The target is cyanoglobin (hemoglobin-like protein HbN) from Caenispirillum salinarum.

Target sequence: MDTLYARLGGPAAVARLVFDFYDRVLKHERLAAFFATTDMARLVDHQARFLGSVMGGPAAQSDGRLREVHAGLDIRPEDFDAMLGLLQEALQAHAVAPADVEHVMAEMRRRRPLIVRARETSPSR

Starting minibinder: QRPGEVSDEAWERLVREIREVLRKLIRLDPDAFELLELFLRMAENGRNAGPAQRAQYFPLLEVFYRFLMRELEEAERRRRQ

The two are predicted to dock like this:
Amino acid sequence: MDTLYARLGGPAAVARLVFDFYDRVLKHERLAAFFATTDMARLVDHQARFLGSVMGGPAAQSDGRLREVHAGLDIRPEDFDAMLGLLQEALQAHAVAPADVEHVMAEMRRRRPLIVRARETSPSR
Amino acid sequence: QRPGEVSDEAWERLVREIREVLRKLIRLDPDAFELLELFLRMAENGRNAGPAQRAQYFPLLEVFYRFLMRELEEAERRRRQ
């Protein structure tokens, strides 16, 4: 059985999608600010590994690591929703089938508590 | 990083370095050709953007450059085996 990761073409295809996503993020007025002072190398590397894992590839990250990487970014719920919209656009631009797009979006929403700024409930399952 | 402070010279130098790494990588791994198309789009978007957005594209391209360098090093290691 082939994963979405394998169907897209493995690591090179995931990298292309991740950088396409961030190209869209940087063109977005509100979201671009997250990258002005952030350790970009660390953030993008973790996001690429994370997205690959969501798509059925290797390189899963622990919940604690995901939370740690995003803690300093102060990502709010509305910022997360906007980023999901841009990810959906990138997936569609790469001709990802609608069912696969919905699968990725659902997996991203499930991990929302690890990405959006946590207040009191960290760590959370 | 200094938002709004990326010179044309610094930008073009980074773009030139990425192009050279991609050229070498594609010779060793033709699947990397898909990365060339993405690179050209990001470089054009950053070049056409205003100074503030260009300053934000610069770190993205730096990350992309480091990714390519790592891929090139691995491809070169495999060739020697």

All structures and binding effects here are model predictions, and experiments might show otherwise.

Q: Can I order the binder with p.Met42Leu and p.Phe67Leu without worrying about losing binding?

A: No, predicted binding drops sharply, so the starting sequence remains the working design. Binder Met42 lies against target Phe19 and Asp23, and binder Phe67 against target Ala15. Leucine keeps both sites hydrophobic but changes their shape. The variant cannot be placed reliably, and either change could be responsible.

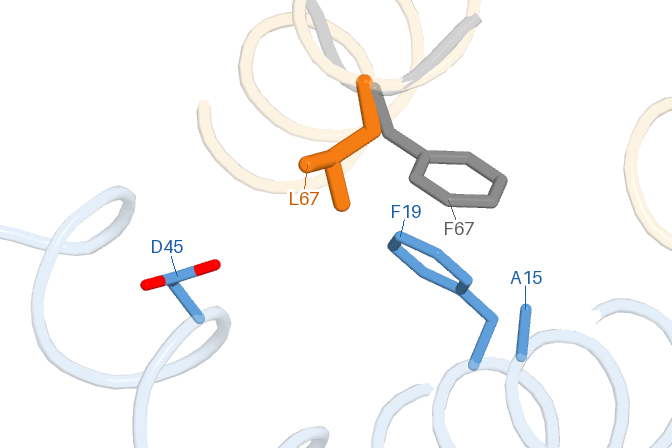
p.Phe67Leu overlaid on the earlier pose near target Ala15 and Phe19, with the old side chain gray, the new orange and target residues blue. The close-ups each come from a single predicted structure, whose polar contacts are dashed; the discussion ignores those that don't recur across predictions.

Q: Would you keep or drop a variant with p.Gln1Lys, p.Met42Glu, p.Phe64Tyr and p.Phe67Tyr?

A: Drop it; modelled binding suffers badly. No dependable complex emerges. Binder Met42 and Phe64 both touch target Phe19, so adding a charge and hydroxyl groups around this greasy patch may be costly. Binder position 1 has no lasting contact to lose.

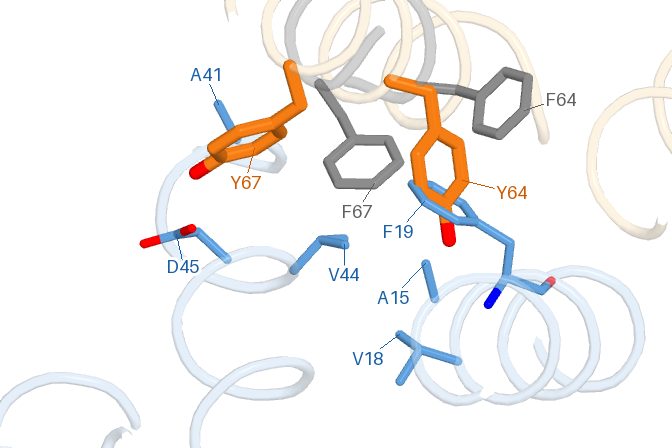
p.Phe64Tyr and p.Phe67Tyr overlaid on the earlier pose near target Ala15 and Phe19.

Q: How should p.Asp31Val, p.Leu38Thr, p.Arg41Tyr and p.Leu60Phe together rank against the working design?

A: Far below it in predicted binding. Binder Leu38 and Leu60 flank target Phe19, while binder Arg41 forms salt bridges with target Asp20 and Asp23. The changes alter both leucines' fit and remove that positive charge, but without a trustworthy pose their effects cannot be separated.

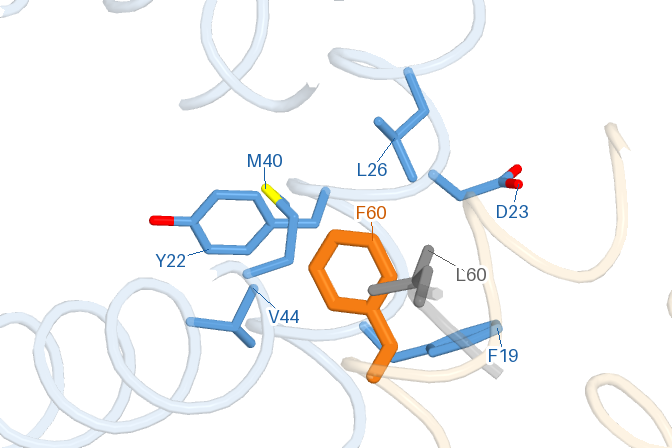
p.Leu60Phe near target Phe19, Tyr22 and Leu26.

Q: If the binder carried p.Val63Ala, would its binding get stronger?

A: Yes, it is predicted to, and this becomes the working design. On the binder's third helix, Val63 touches target Phe19, Ala41 and Val44. Alanine gives up Val44, and binder Arg70 gains a salt bridge to target Asp45. The smaller side chain may let the helix settle more comfortably.

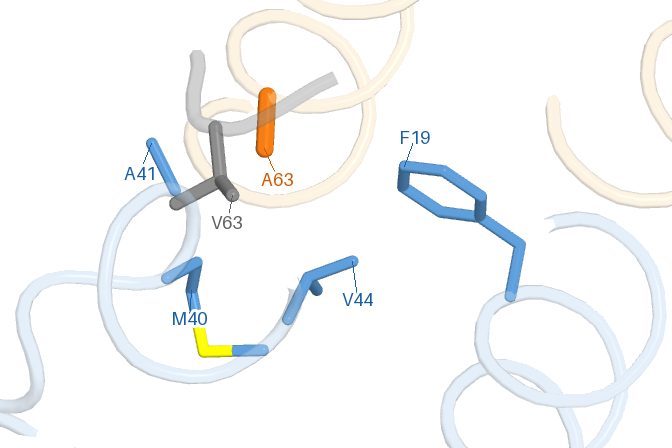
p.Val63Ala near target Phe19, Ala41 and Val44.

Q: Can I order p.Leu60Glu without risking binding?

A: No, binding is expected to fall steeply. Binder Leu60 nestles among target Phe19, Tyr22, Leu26 and Met40, whereas the glutamate variant finds no convincing position. Burying a negative charge in this hydrophobic pocket, close to target Asp23, is the likely cost.

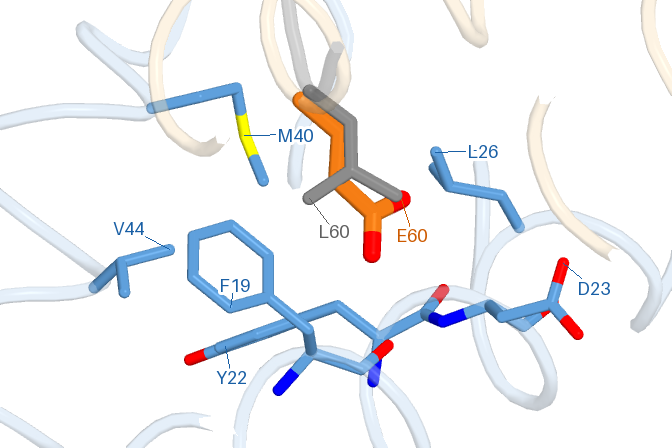
p.Leu60Glu overlaid on the earlier pose near target Phe19, Tyr22, Leu26 and Met40.

Q: Would you keep the combination of p.Glu34Arg, p.Arg41Leu, p.Leu60Phe and p.Phe67Leu?

A: Drop it; computed binding is much worse. Binder Glu34 pairs with target Arg16, which arginine would tend to repel, and Leu41 cannot form salt bridges with the target's aspartates. Two hydrophobic contacts change shape too. The model gives no reliable arrangement to show which matters most.

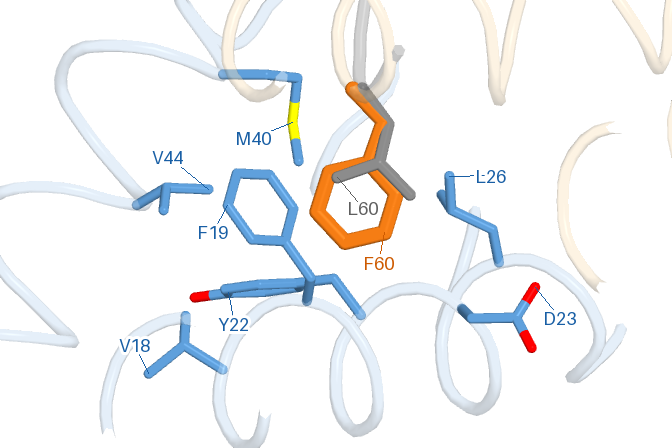
p.Leu60Phe overlaid on the earlier pose near target Phe19, Leu26 and Met40.

Q: Where does a variant with p.Leu60Val, p.Phe67Asn and p.Glu71Asn rank?

A: About level in predicted binding, so the working design stays. Binder Val60 still occupies the pocket, trading target Met40 for Phe35. Binder Asn67 retains target Phe19 but loses Ala12 and Ala15, which binder Leu35 picks up, perhaps compensating. Position 71 only grazes the target either way.

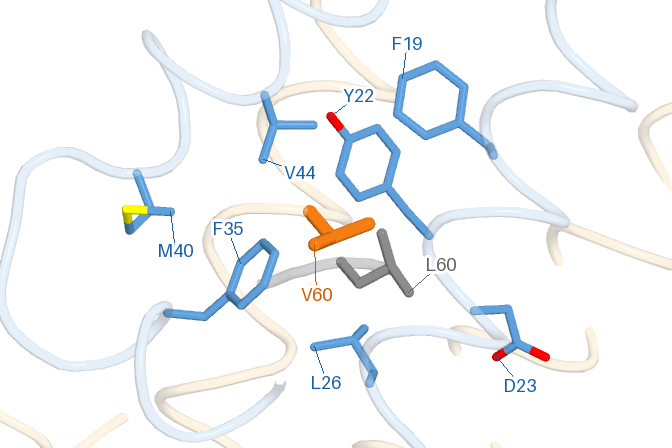
p.Leu60Val near target Phe19, Tyr22, Leu26 and Phe35.

Q: Would p.Ala63Phe strengthen binding?

A: No, the model has it weakening greatly. Binder Ala63 meets target Phe19 and Ala41, but phenylalanine instead reaches target Ala15, Val44 and Ala48. Binder Arg41 also loses both salt bridges. The ring seems too bulky for the site, shifting the binder.

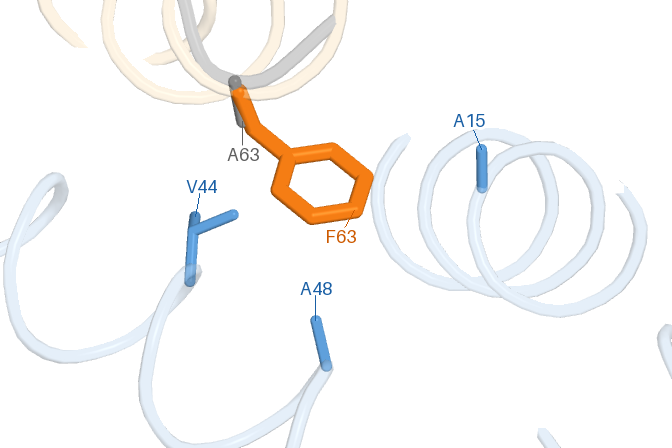
p.Ala63Phe near target Ala15, Val44 and Ala48, with the old binder overlaid on the new pose.

Q: Is it safe to order p.Leu38Phe, p.Asn45Gln, p.Gln53Asn and p.Gln56His together?

A: No, expect a large loss of binding. Binder Leu38 rests on target Arg16, Phe19 and Asp20; binder Asn45 hydrogen-bonds to target Asp23, and binder Gln56 to the backbone of target Ala32. Extra bulk or altered reach could upset any of these, and the variant's placement is uncertain.

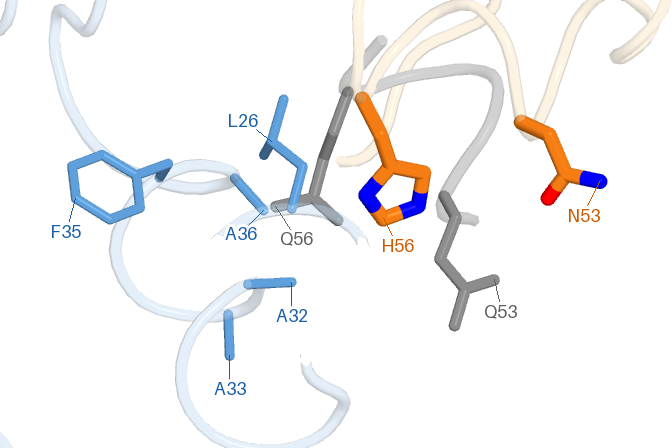
p.Gln56His and p.Gln53Asn near target Leu26, Ala32 and Ala36.

Q: Keep or drop p.Arg41Thr with p.Leu60Val?

A: Drop it; predicted binding suffers heavily. Short, neutral Thr41 on the binder no longer holds target Asp20 or Asp23, and binder Val60 loses target Leu26 and Met40 while gaining Phe35. Since valine is tolerated in the seventh round, losing arginine is the likelier cause, though it is not tested alone.

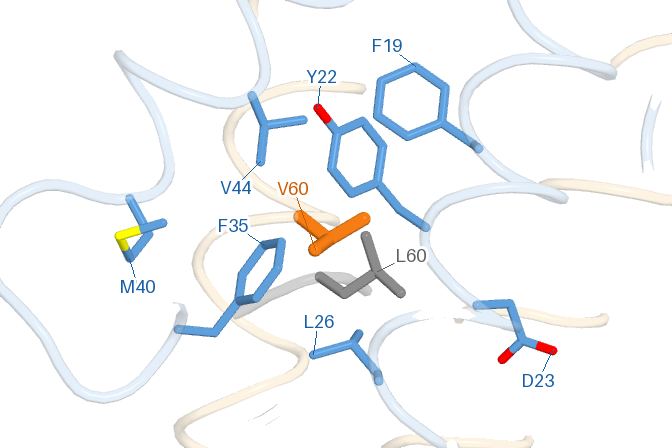
p.Leu60Val near target Phe19, Tyr22 and Phe35.

Q: How does p.Glu34Gln with p.Phe64Trp compare with the working design?

A: Level in modelled binding, and not carried forward. Binder Gln34 loses the salt bridge to target Arg16 but still touches it, along with Ala12 and Ala13. Binder Trp64 keeps an aromatic ring against target Phe19. Binder Arg41's salt bridges vanish too, so these alone cannot explain the previous round.

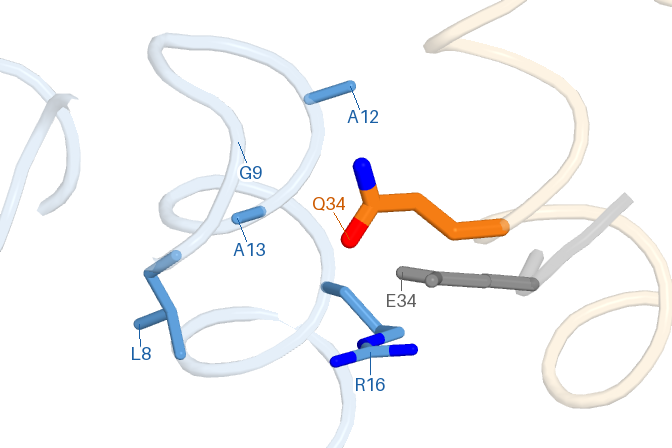
p.Glu34Gln near target Ala12, Ala13 and Arg16.

Q: If the binder carried p.Glu34Pro and p.Gln56Ile, would it bind more strongly?

A: Yes, by prediction, and both enter the working design. Binder Ile56 gives up the hydrogen bond to target Ala32 but adds Phe35 to its contacts with Leu26, Ala32 and Ala36, a nonpolar patch that plausibly suits it. Binder Pro34 touches target Arg16 without a salt bridge, and binder Arg70's bridge also goes. Neither change can be credited separately.

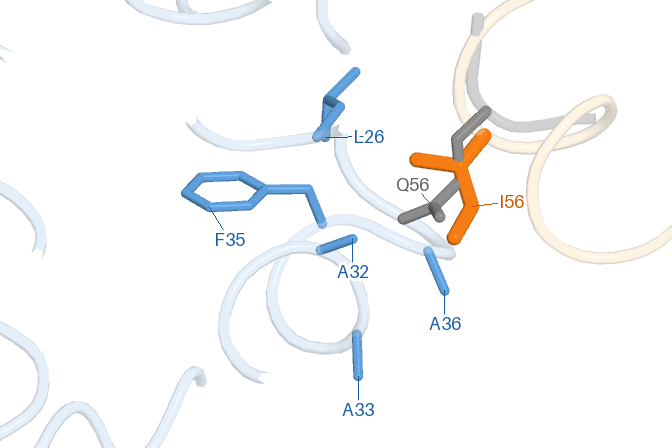
p.Gln56Ile near target Leu26, Ala32, Phe35 and Ala36.

Q: Can I order p.Ile18Thr, p.Gly50Thr, p.Gln53Val and p.Tyr57Arg without losing binding?

A: Yes, modelled binding improves, and all four are carried forward. At binder position 57, arginine turns tyrosine's side-chain hydrogen bond with target Asp23 into a salt bridge, still reaching Asp23's backbone and Leu26. That charge pairing may explain the gain, though it is not isolated. Binder Val53 loses a hydrogen bond to target Leu26's backbone, and neither threonine engages the target.

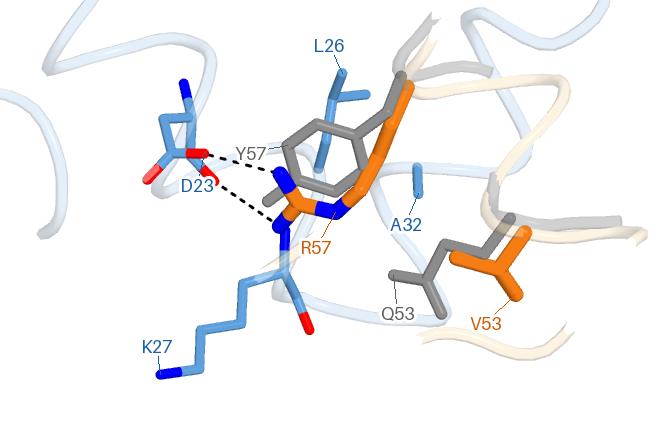
p.Tyr57Arg and p.Gln53Val near target Asp23 and Leu26.

Q: Would you keep p.Leu38Glu combined with p.Ala63Phe?

A: Drop it; predicted binding collapses, with no credible docking. Binder Glu38 would put a negative charge beside target Phe19 and Asp20. Phenylalanine at binder position 63 already fares badly alone, so glutamate's share is unknown.

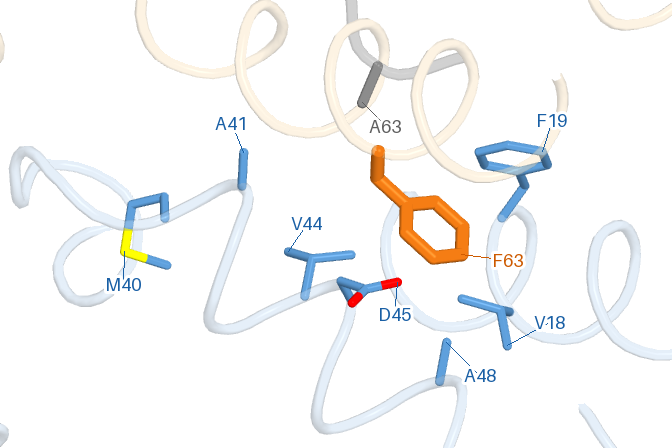
p.Ala63Phe near target Phe19, Ala41 and Val44.

Q: Where would you rank p.Pro3Ala, p.Pro59Asn and p.Arg66Asp together?

A: Above the working design in computed binding, so they replace it. Binder Asn59 preserves proline's contact with target Met40 and adds a hydrogen bond to its backbone, which proline cannot donate. Binder Ile56 and Leu60 now reach Met40 too. Binder Ala3 and Asp66 make no lasting contacts, making Asn59 a plausible but unproven contributor.

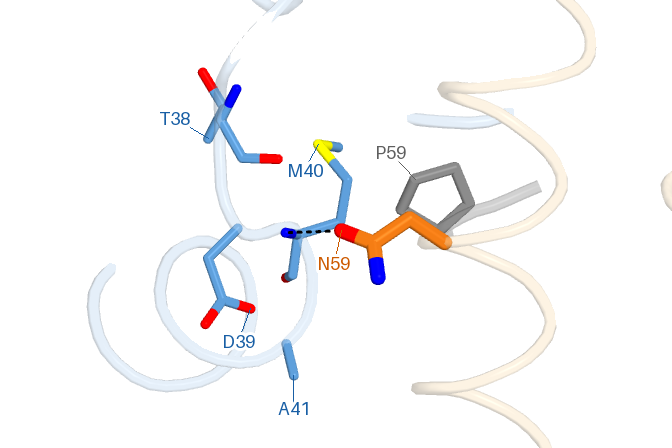
p.Pro59Asn near target Asp39, Met40 and Ala41.

Q: Would binding strengthen with p.Pro34His, p.Ala63Phe, p.Phe64Leu and p.Glu71Arg?

A: No, it is predicted to weaken severely, leaving the pose unresolved. Binder positions 34 and 71 only brush the target, whereas 63 and 64 both face target Phe19. Crowding by Phe63 could suffice, so little can be concluded about Leu64.

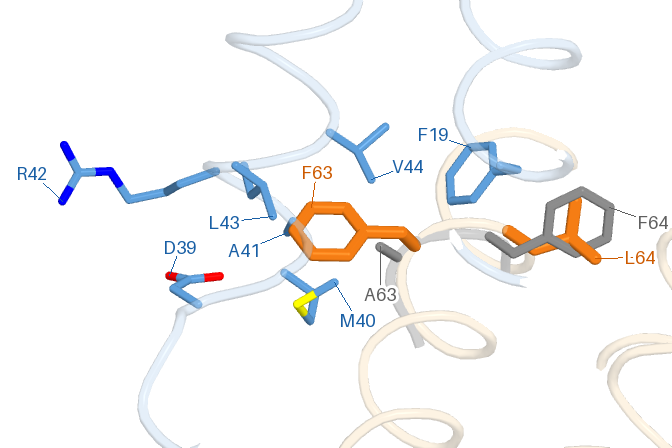
p.Ala63Phe and p.Phe64Leu overlaid on the earlier pose near target Phe19, Ala41 and Val44.

Q: Can I order p.Leu35His with p.Asn59Tyr and count on keeping binding?

A: No, a major drop is predicted. Binder Leu35 leans on target Arg16, and binder Asn59 bonds to target Met40's backbone. Histidine is more polar and tyrosine much larger, so either might fit poorly, but no firm pose shows how.

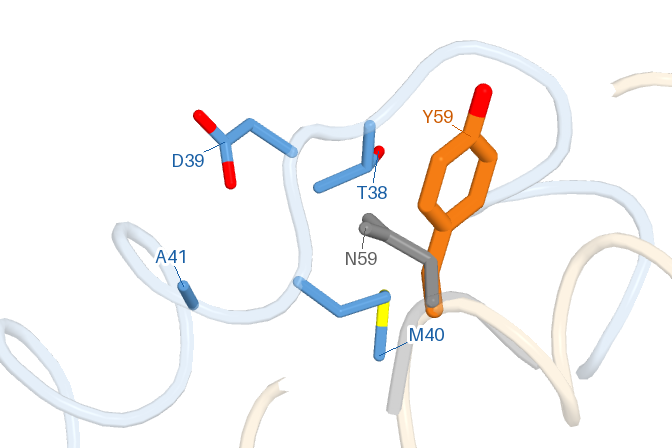
p.Asn59Tyr overlaid on the earlier pose near target Asp39 and Met40.

Q: Would you keep or drop p.Lys24Glu with p.Asn45Arg?

A: Either way; predicted binding hardly shifts, and the working design stands. Binder Arg45 replaces a hydrogen bond to target Asp23 with a salt bridge and still touches target Lys27. With binder Arg41 and Arg57 already pairing with Asp23, more positive charge may add little. Binder position 24 stays out of contact.

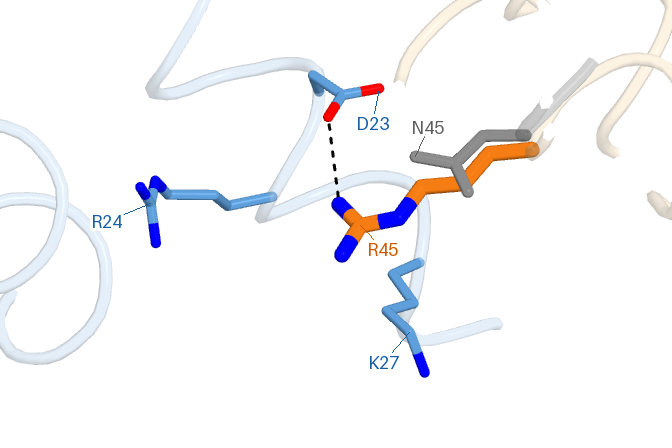
p.Asn45Arg near target Asp23, Arg24 and Lys27.

The best design overall comes from the fifteenth round and is predicted to bind far better than the start. It carries p.Pro3Ala, p.Ile18Thr, p.Glu34Pro, p.Gly50Thr, p.Gln53Val, p.Gln56Ile, p.Tyr57Arg, p.Pro59Asn, p.Val63Ala and p.Arg66Asp.

Final sequence: QRAGEVSDEAWERLVRETREVLRKLIRLDPDAFPLLELFLRMAENGRNATPAVRAIRFNLLEAFYDFLMRELEEAERRRRQ

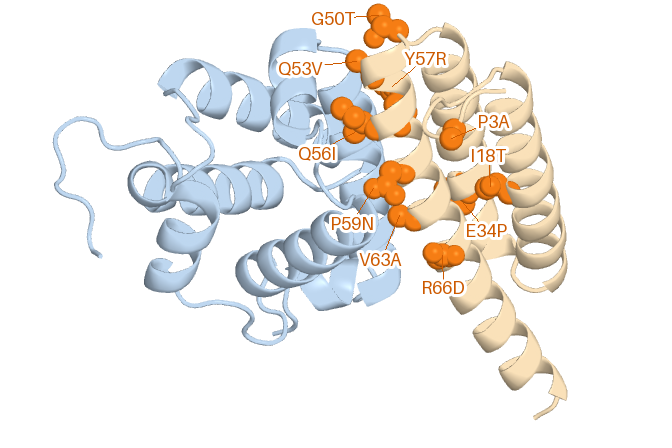
The final complex, with the target pale blue, the binder pale orange and side chains that differ from the start as orange spheres.

The predictions favor a binder whose second and third helices cover target Phe19 with hydrophobic side chains: Leu38, Leu60, a small Ala63, an aromatic residue at 64, and Phe67, although 67 appears more forgiving. Binder Ile56 extends this cover across target Leu26, Phe35 and Met40, and binder Asn59 supplies a hydrogen bond to Met40's backbone. Target Asp20 and Asp23 are best met by binder Arg41, with Arg57 and either asparagine or arginine at 45 also engaging Asp23. A salt bridge to target Arg16 appears dispensable.

The clearest things to avoid are a negative charge at binder position 60 and a bulky ring at 63. Replacing binder Leu38, Arg41 or Met42 also accompanies large predicted losses, though only in combination with other changes.